# Shaping a minibinder for a DUF222 protein

The target is a DUF222 domain-containing protein from Georgenia ruanii, possibly just one domain of it. Its binding site combines a short strand, the neighbouring loops and helices bearing acidic side chains.

Target sequence: MESAATQPATPSEELVTADPPADEPIDDAAICTAYGDVLTILENADLGLDDGRMAEQEHEGWYQLATRVLDRLPSSGGGAVRDAIADLQDVAPAIPSGAGEDPAGVRSTEWYAAEEVLGAACDDLGVPLAINVFTGG

Starting minibinder, 71 residues: SRRHYPELDRILARSKFYTVVARLEDDEIVQPLQLFRTLEAAARRVRILRRQGLNAELAVREGGRWYSYPV

All structures and outcomes here are computed predictions, and none has been checked by experiment.

Each round alters the working design, the best one so far. Residues belong to the binder unless identified as the target's.

## Round 1

What does Gln31Thr + Leu33Trp + Arg37Leu do to the starting design?

Result: It is predicted to impair binding greatly and is dropped. At the start, loop residue Gln31 hydrogen-bonds to target Thr135, strand residue Leu33 pairs backbones with target Val133, and loop residue Arg37 forms salt bridges with target Glu116 and Asp123. The variant cannot be placed reliably. Leucine cannot make those bridges, but any of the changes could be responsible.

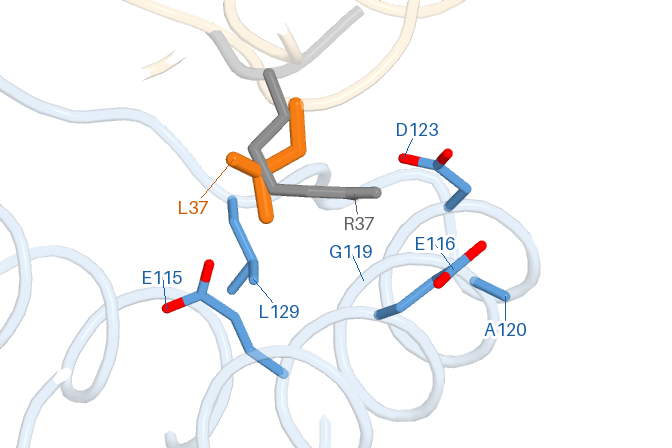
Arg37Leu near target Glu116 and Asp123, with the old side chain gray, the new one orange and target residues blue. Dashes in these pictures mark polar contacts in a single prediction; the discussion ignores those that don't recur across predictions.

## Round 2

How does Leu12Glu + Arg14Phe + Leu33Glu fare?

Result: Predicted binding is severely impaired, so the start stays. Leu12, in the first helix, originally rests against target Val133, and loop residue Arg14 against target Asp50. No dependable binding arrangement emerges. Adding negative charge and removing positive charge probably suits this acidic site poorly.

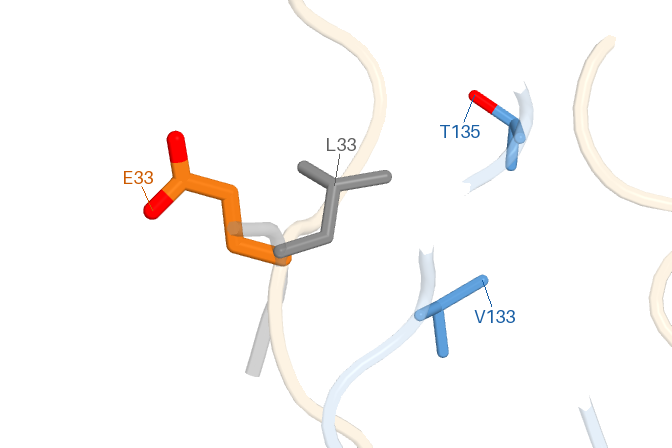
Leu33Glu beside target Val133 and Thr135.

## Round 3

What follows from Leu12Phe + Gln31Phe?

Result: The pair is predicted to impair binding sharply and is discarded. Aromatic rings replace side chains that met target Val133 and Thr135. With the binder's position now uncertain, the contacts offer no explanation.

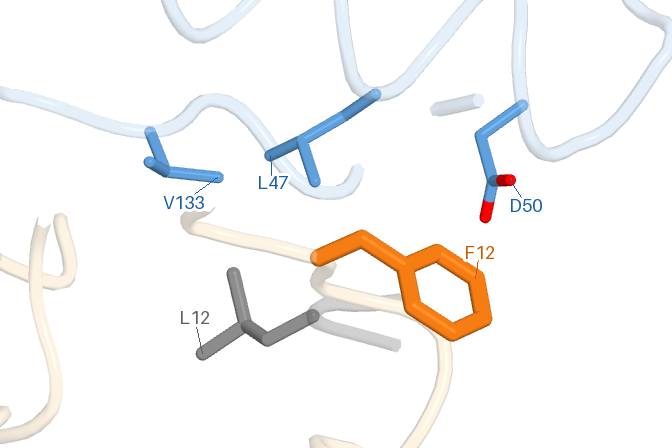
Leu12Phe, overlaid on the earlier pose, near target Leu47, Asp50 and Val133.

## Round 4

What happens with Phe17Arg alone?

Result: Binding is predicted to stay about the same, and the change is not kept. In its loop, Phe17 lies against target Glu43 and Ile131. Arginine retains only the latter contact and forms no salt bridge, while Gln31 gains a hydrogen bond to the backbone of target Thr135. Gains and losses may cancel.

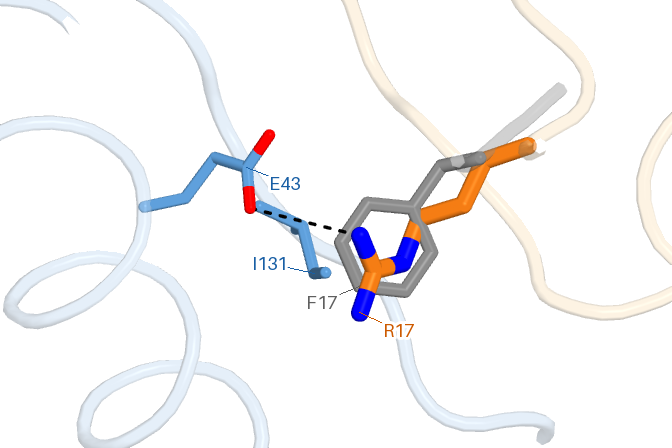
Phe17Arg beside target Glu43 and Ile131.

## Round 5

Where does Arg10His + Ser15Gln + Phe36Tyr lead?

Result: It is predicted to impair binding heavily and is set aside. Helix position 10 loses its salt bridge to target Asp51, and loop position 15 its hydrogen bond to target Glu43. Tyr36 preserves the loop's packing on target Pro128 and Ala130. The binder shifts, linking Arg14 to target Glu43 but breaking Arg37's bridges. The lost polar contacts plausibly outweigh the gains.

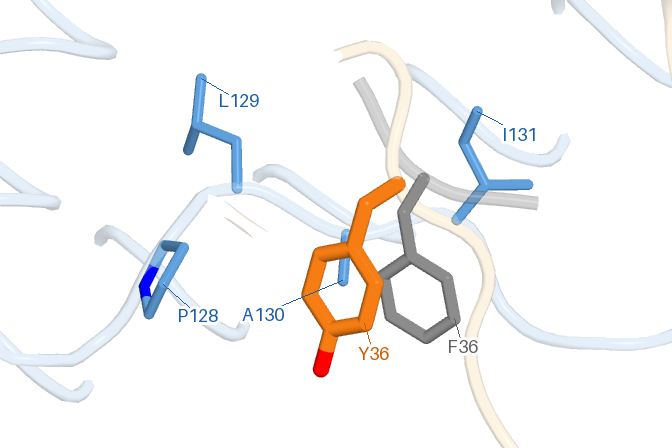
Phe36Tyr beside target Pro128 and Ala130.

## Round 6

What comes of Phe17Arg + Gln31Phe?

Result: This pair is predicted to improve binding and enters the working design. Arg17 still touches target Ile131 and now bridges to target Glu43 and Glu115, despite the like charge of target Arg107 nearby. Position 31 loses its hydrogen bond and has no lasting contact. Since Phe17Arg alone is neutral, Gln31Phe matters in this combination, perhaps indirectly.

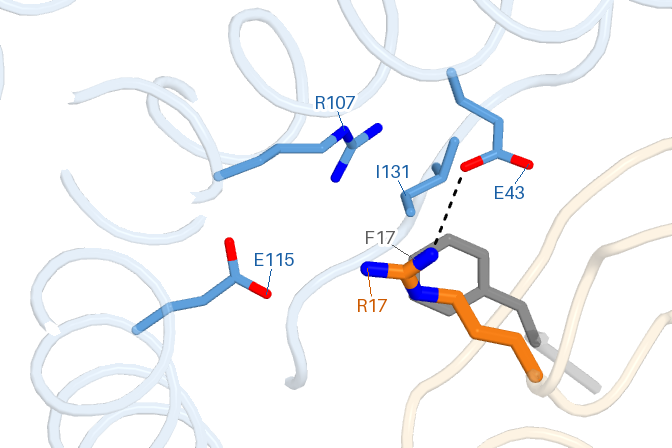
Phe17Arg among target Glu43, Arg107, Glu115 and Ile131.

## Round 7

How does the new working design respond to Ile11Met + Leu33Tyr + Gln34Phe?

Result: Modelled binding is greatly impaired, and the changes are dropped. Beforehand, helix residue Ile11 grazes target Leu47, Leu33 pairs with target Val133, and Gln34 hydrogen-bonds to target Asn132. Afterwards there is no trustworthy pose. Adjacent bulky rings may disturb the strand pairing.

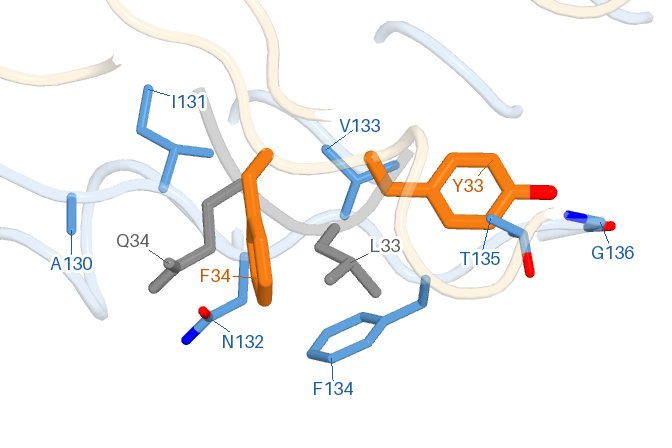
Leu33Tyr + Gln34Phe, overlaid on the earlier pose, along target Asn132, Val133 and Phe134.

## Round 8

What would you expect from Arg37Glu + Arg44Lys?

Result: The pair is predicted to impair binding severely and is not kept. Arg44, in the second helix, only brushes target Pro128, whereas Arg37 bridges to target Glu116 and Asp123. Glutamate would face those acids with a like charge, a likely reason why the variant finds no reliable placement.

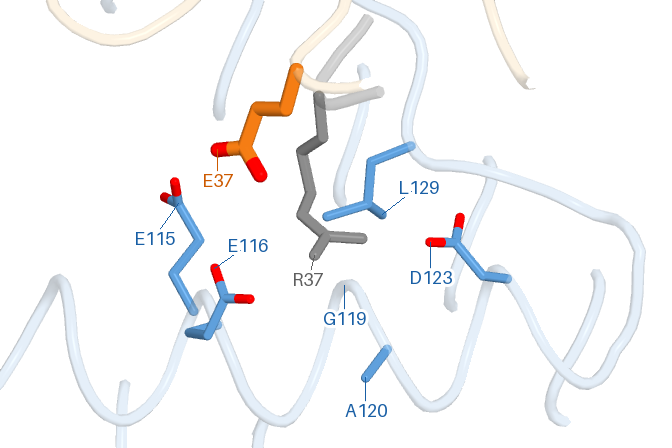
Arg37Glu, overlaid on the earlier pose, near target Glu116 and Asp123.

## Round 9

What is the effect of Arg17Glu + Ala41Gln?

Result: A large impairment of binding is predicted, so the working design stands. Position 17 loses its bridges and packing, the binder shifts, and Arg10 parts from target Asp51. Gln41, in the second helix, keeps alanine's contact with target Pro128 and adds a hydrogen bond to target Asp123. Repulsion between Glu17 and the target's acids may override that gain.

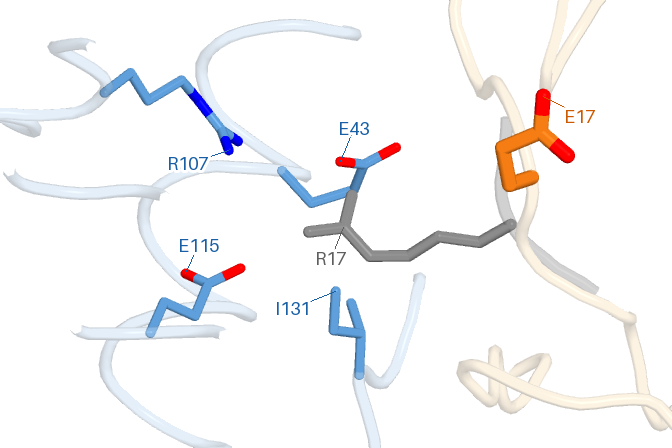
Arg17Glu among target Glu43, Arg107, Glu115 and Ile131.

## Round 10

Does Gln34Lys make a difference?

Result: It is predicted to impair binding and is discarded. Lysine, like glutamine, hydrogen-bonds from the strand to target Asn132. Nearby packing rearranges, however, and Leu35 no longer rests on target Ile131, which may account for the cost.

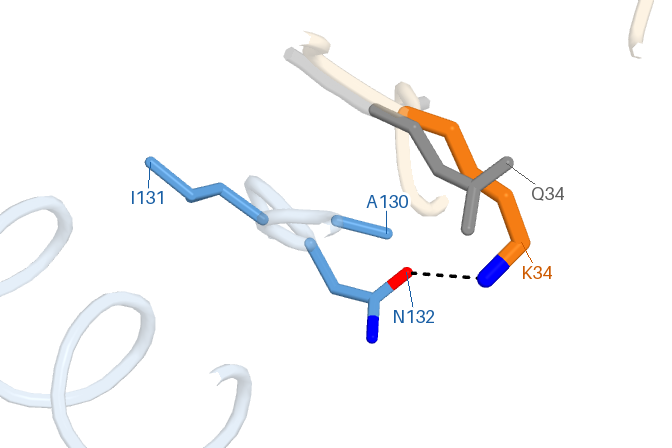
Gln34Lys beside target Ala130, Ile131 and Asn132.

## Round 11

What does Leu12Phe do by itself?

Result: It is predicted to impair binding strongly, so leucine stays. Here Leu12 lies against target Leu47, while the ring meets target Val133 instead. Phe31 and Pro32 gain contacts, but Arg14 loses its salt bridge to target Asp50. In this setting, the larger side chain seems to loosen the hold on the target's helix.

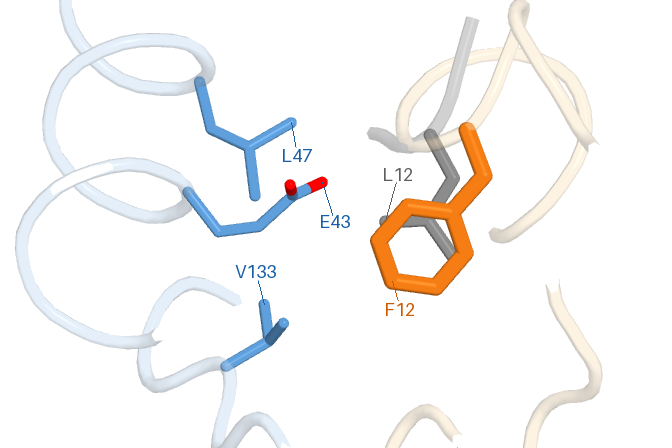
Leu12Phe near target Glu43, Leu47 and Val133.

## Round 12

How about Phe36Val?

Result: Predicted binding is greatly impaired, and phenylalanine is retained. Its ring covers target Pro128 and Ala130, whereas valine only skims target Pro128 and Leu129. Although Gln34 gains contact with target Ala130, valine appears too small for this nonpolar patch.

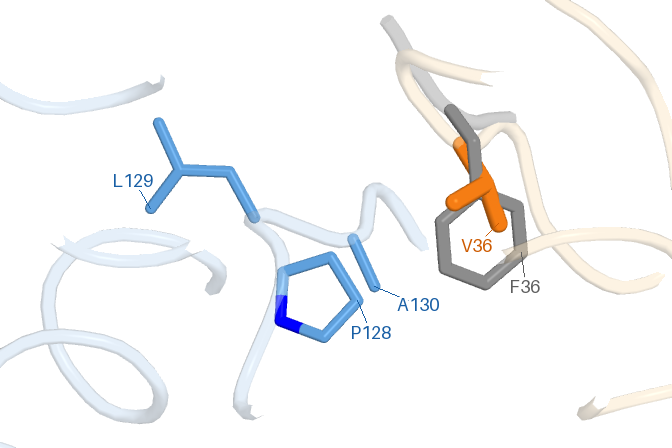
Phe36Val beside target Pro128, Leu129 and Ala130.

## Round 13

What does Tyr18Lys + Gln52Arg + Trp66Phe bring?

Result: Together they are predicted to improve binding, and all are carried forward. These positions, in a loop, the second helix and the fourth strand, have no persistent target contact before or after. Elsewhere, Ser15 hydrogen-bonds to target Glu43, Phe31 settles on target Val133 and Phe134, and Arg17 sits farther from target Arg107, though Arg10 loses its bridge. The benefit looks indirect and cannot be assigned to one change.

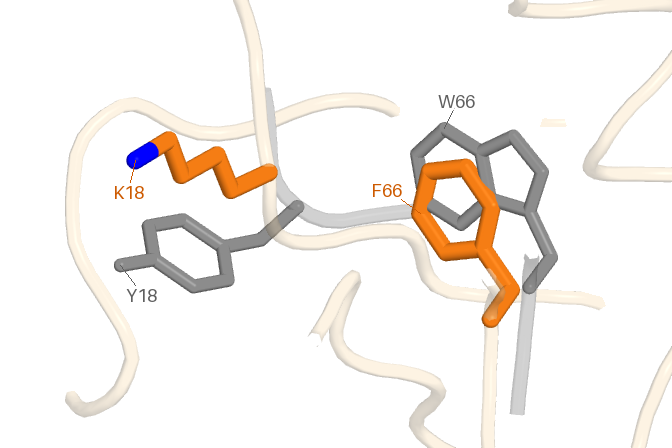
Tyr18Lys + Trp66Phe, with no target residue near enough to draw.

## Round 14

How does Leu12Phe fare in this working design?

Result: This time it is predicted to improve binding, and it is kept. Leucine now only grazes target Leu47 and Val133, while phenylalanine packs against both. Arg14 trades its bridge to target Asp50 for a hydrogen bond to that residue's backbone. Arg17 switches its bridge from target Glu115 to target Glu43, which Ser15 releases. The ring may fill a gap here, whereas in round 11 it gives up an existing contact.

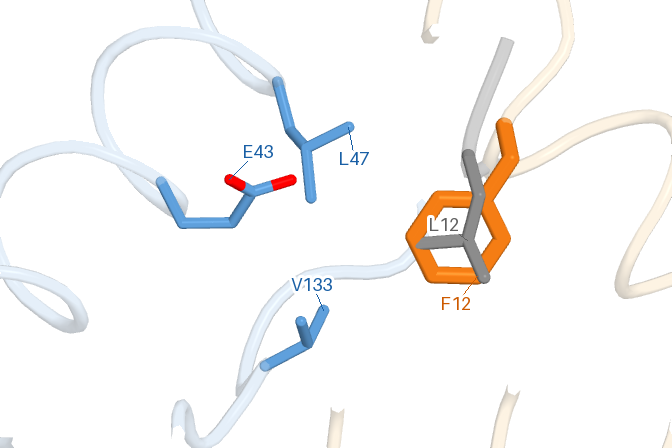
Leu12Phe near target Glu43, Leu47 and Val133.

## Round 15

What happens with Leu35Met?

Result: The change is predicted to impair binding and is dropped. Both strand residues touch target Glu43, Ile131 and Val133 and pair backbones with target Ile131. However, Arg14 loses its hydrogen bond to target Asp50, and Phe31 leaves target Phe134 and Thr135. Branched leucine may seat the binder better than flexible methionine.

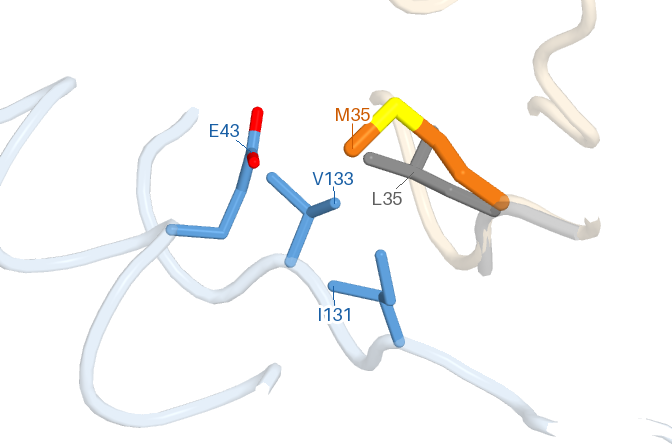
Leu35Met among target Glu43, Ile131 and Val133.

## Round 16

Where does Arg10Glu + Pro32Tyr take the design?

Result: Binding is predicted to be severely impaired, and neither change stays. Position 10 has no stable contact either way. Loop residue Pro32 nestles against target Asn132 and Phe134, but tyrosine does not, and Phe31 also loses packing. Proline's rigidity may shape this loop, though the added negative charge could matter too.

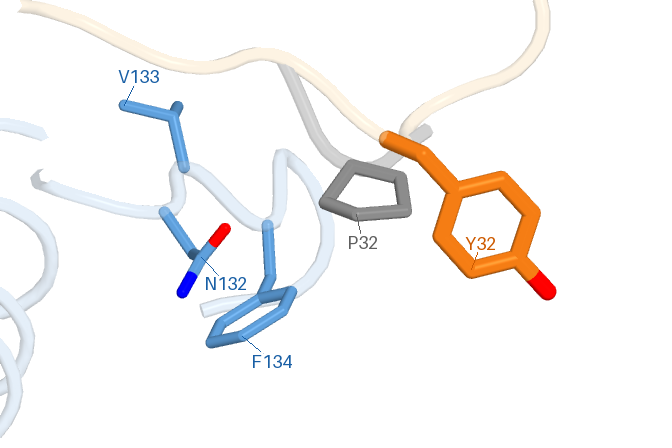
Pro32Tyr beside target Asn132, Val133 and Phe134.

## Round 17

What follows from Lys18Gln + Pro32Phe + Gln34Pro?

Result: The set is predicted to impair binding greatly and is discarded. The binder sits differently, with Phe32 on target Pro128 and Ala130 and position 18 still out of contact. Pro34 lacks the hydrogen bond to target Asn132 and merely brushes target Asp123. Proline has no backbone NH and may distort the strand, although its effect is not isolated.

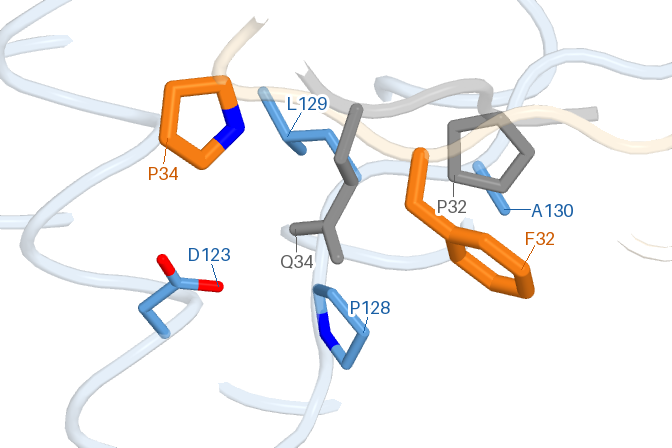
Pro32Phe + Gln34Pro near target Asp123, Pro128 and Ala130, with the old binder overlaid on the new pose.

## What this target wants

The best design comes from round 14 and carries Leu12Phe + Phe17Arg + Tyr18Lys + Gln31Phe + Gln52Arg + Trp66Phe. Together these are predicted to improve binding greatly over the start, with a confidently modelled interface.

Final sequence: SRRHYPELDRIFARSKRKTVVARLEDDEIVFPLQLFRTLEAAARRVRILRRRGLNAELAVREGGRFYSYPV

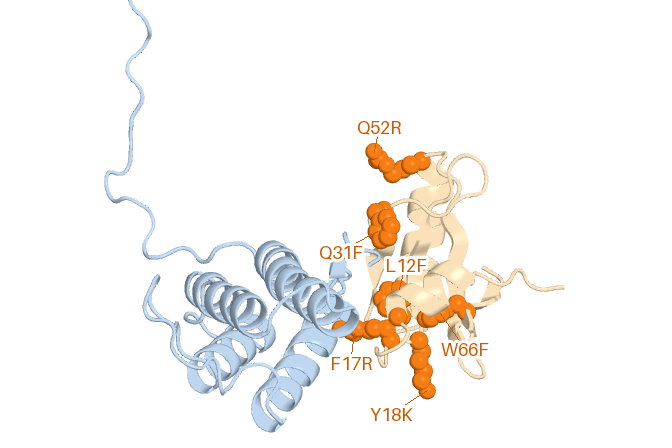
The final complex, with the target pale blue, the binder pale orange and side chains that differ from the start as orange spheres.

The predictions favor a binder strand paired with the target's, with Leu33 and Leu35 bonding to the backbones of target Val133 and Ile131, and Gln34 reaching target Asn132. Nonpolar packing flanks it: Phe31 and Pro32 lie around target Phe134, and Phe36 and Ala41 meet target Pro128. Positive side chains suit the acidic helices, with Arg37 at target Glu116 and Asp123, Arg17 at target Glu43, and Arg14 at target Asp50. Phe12 spans target Leu47 and Val133, but is favored only once the round 13 changes are present.

The predictions argue against a small side chain at 36, lysine at 34 and methionine at 35. On the less direct evidence of combined changes, they also discourage acids at 17 or 37 and replacing Pro32 or Leu33.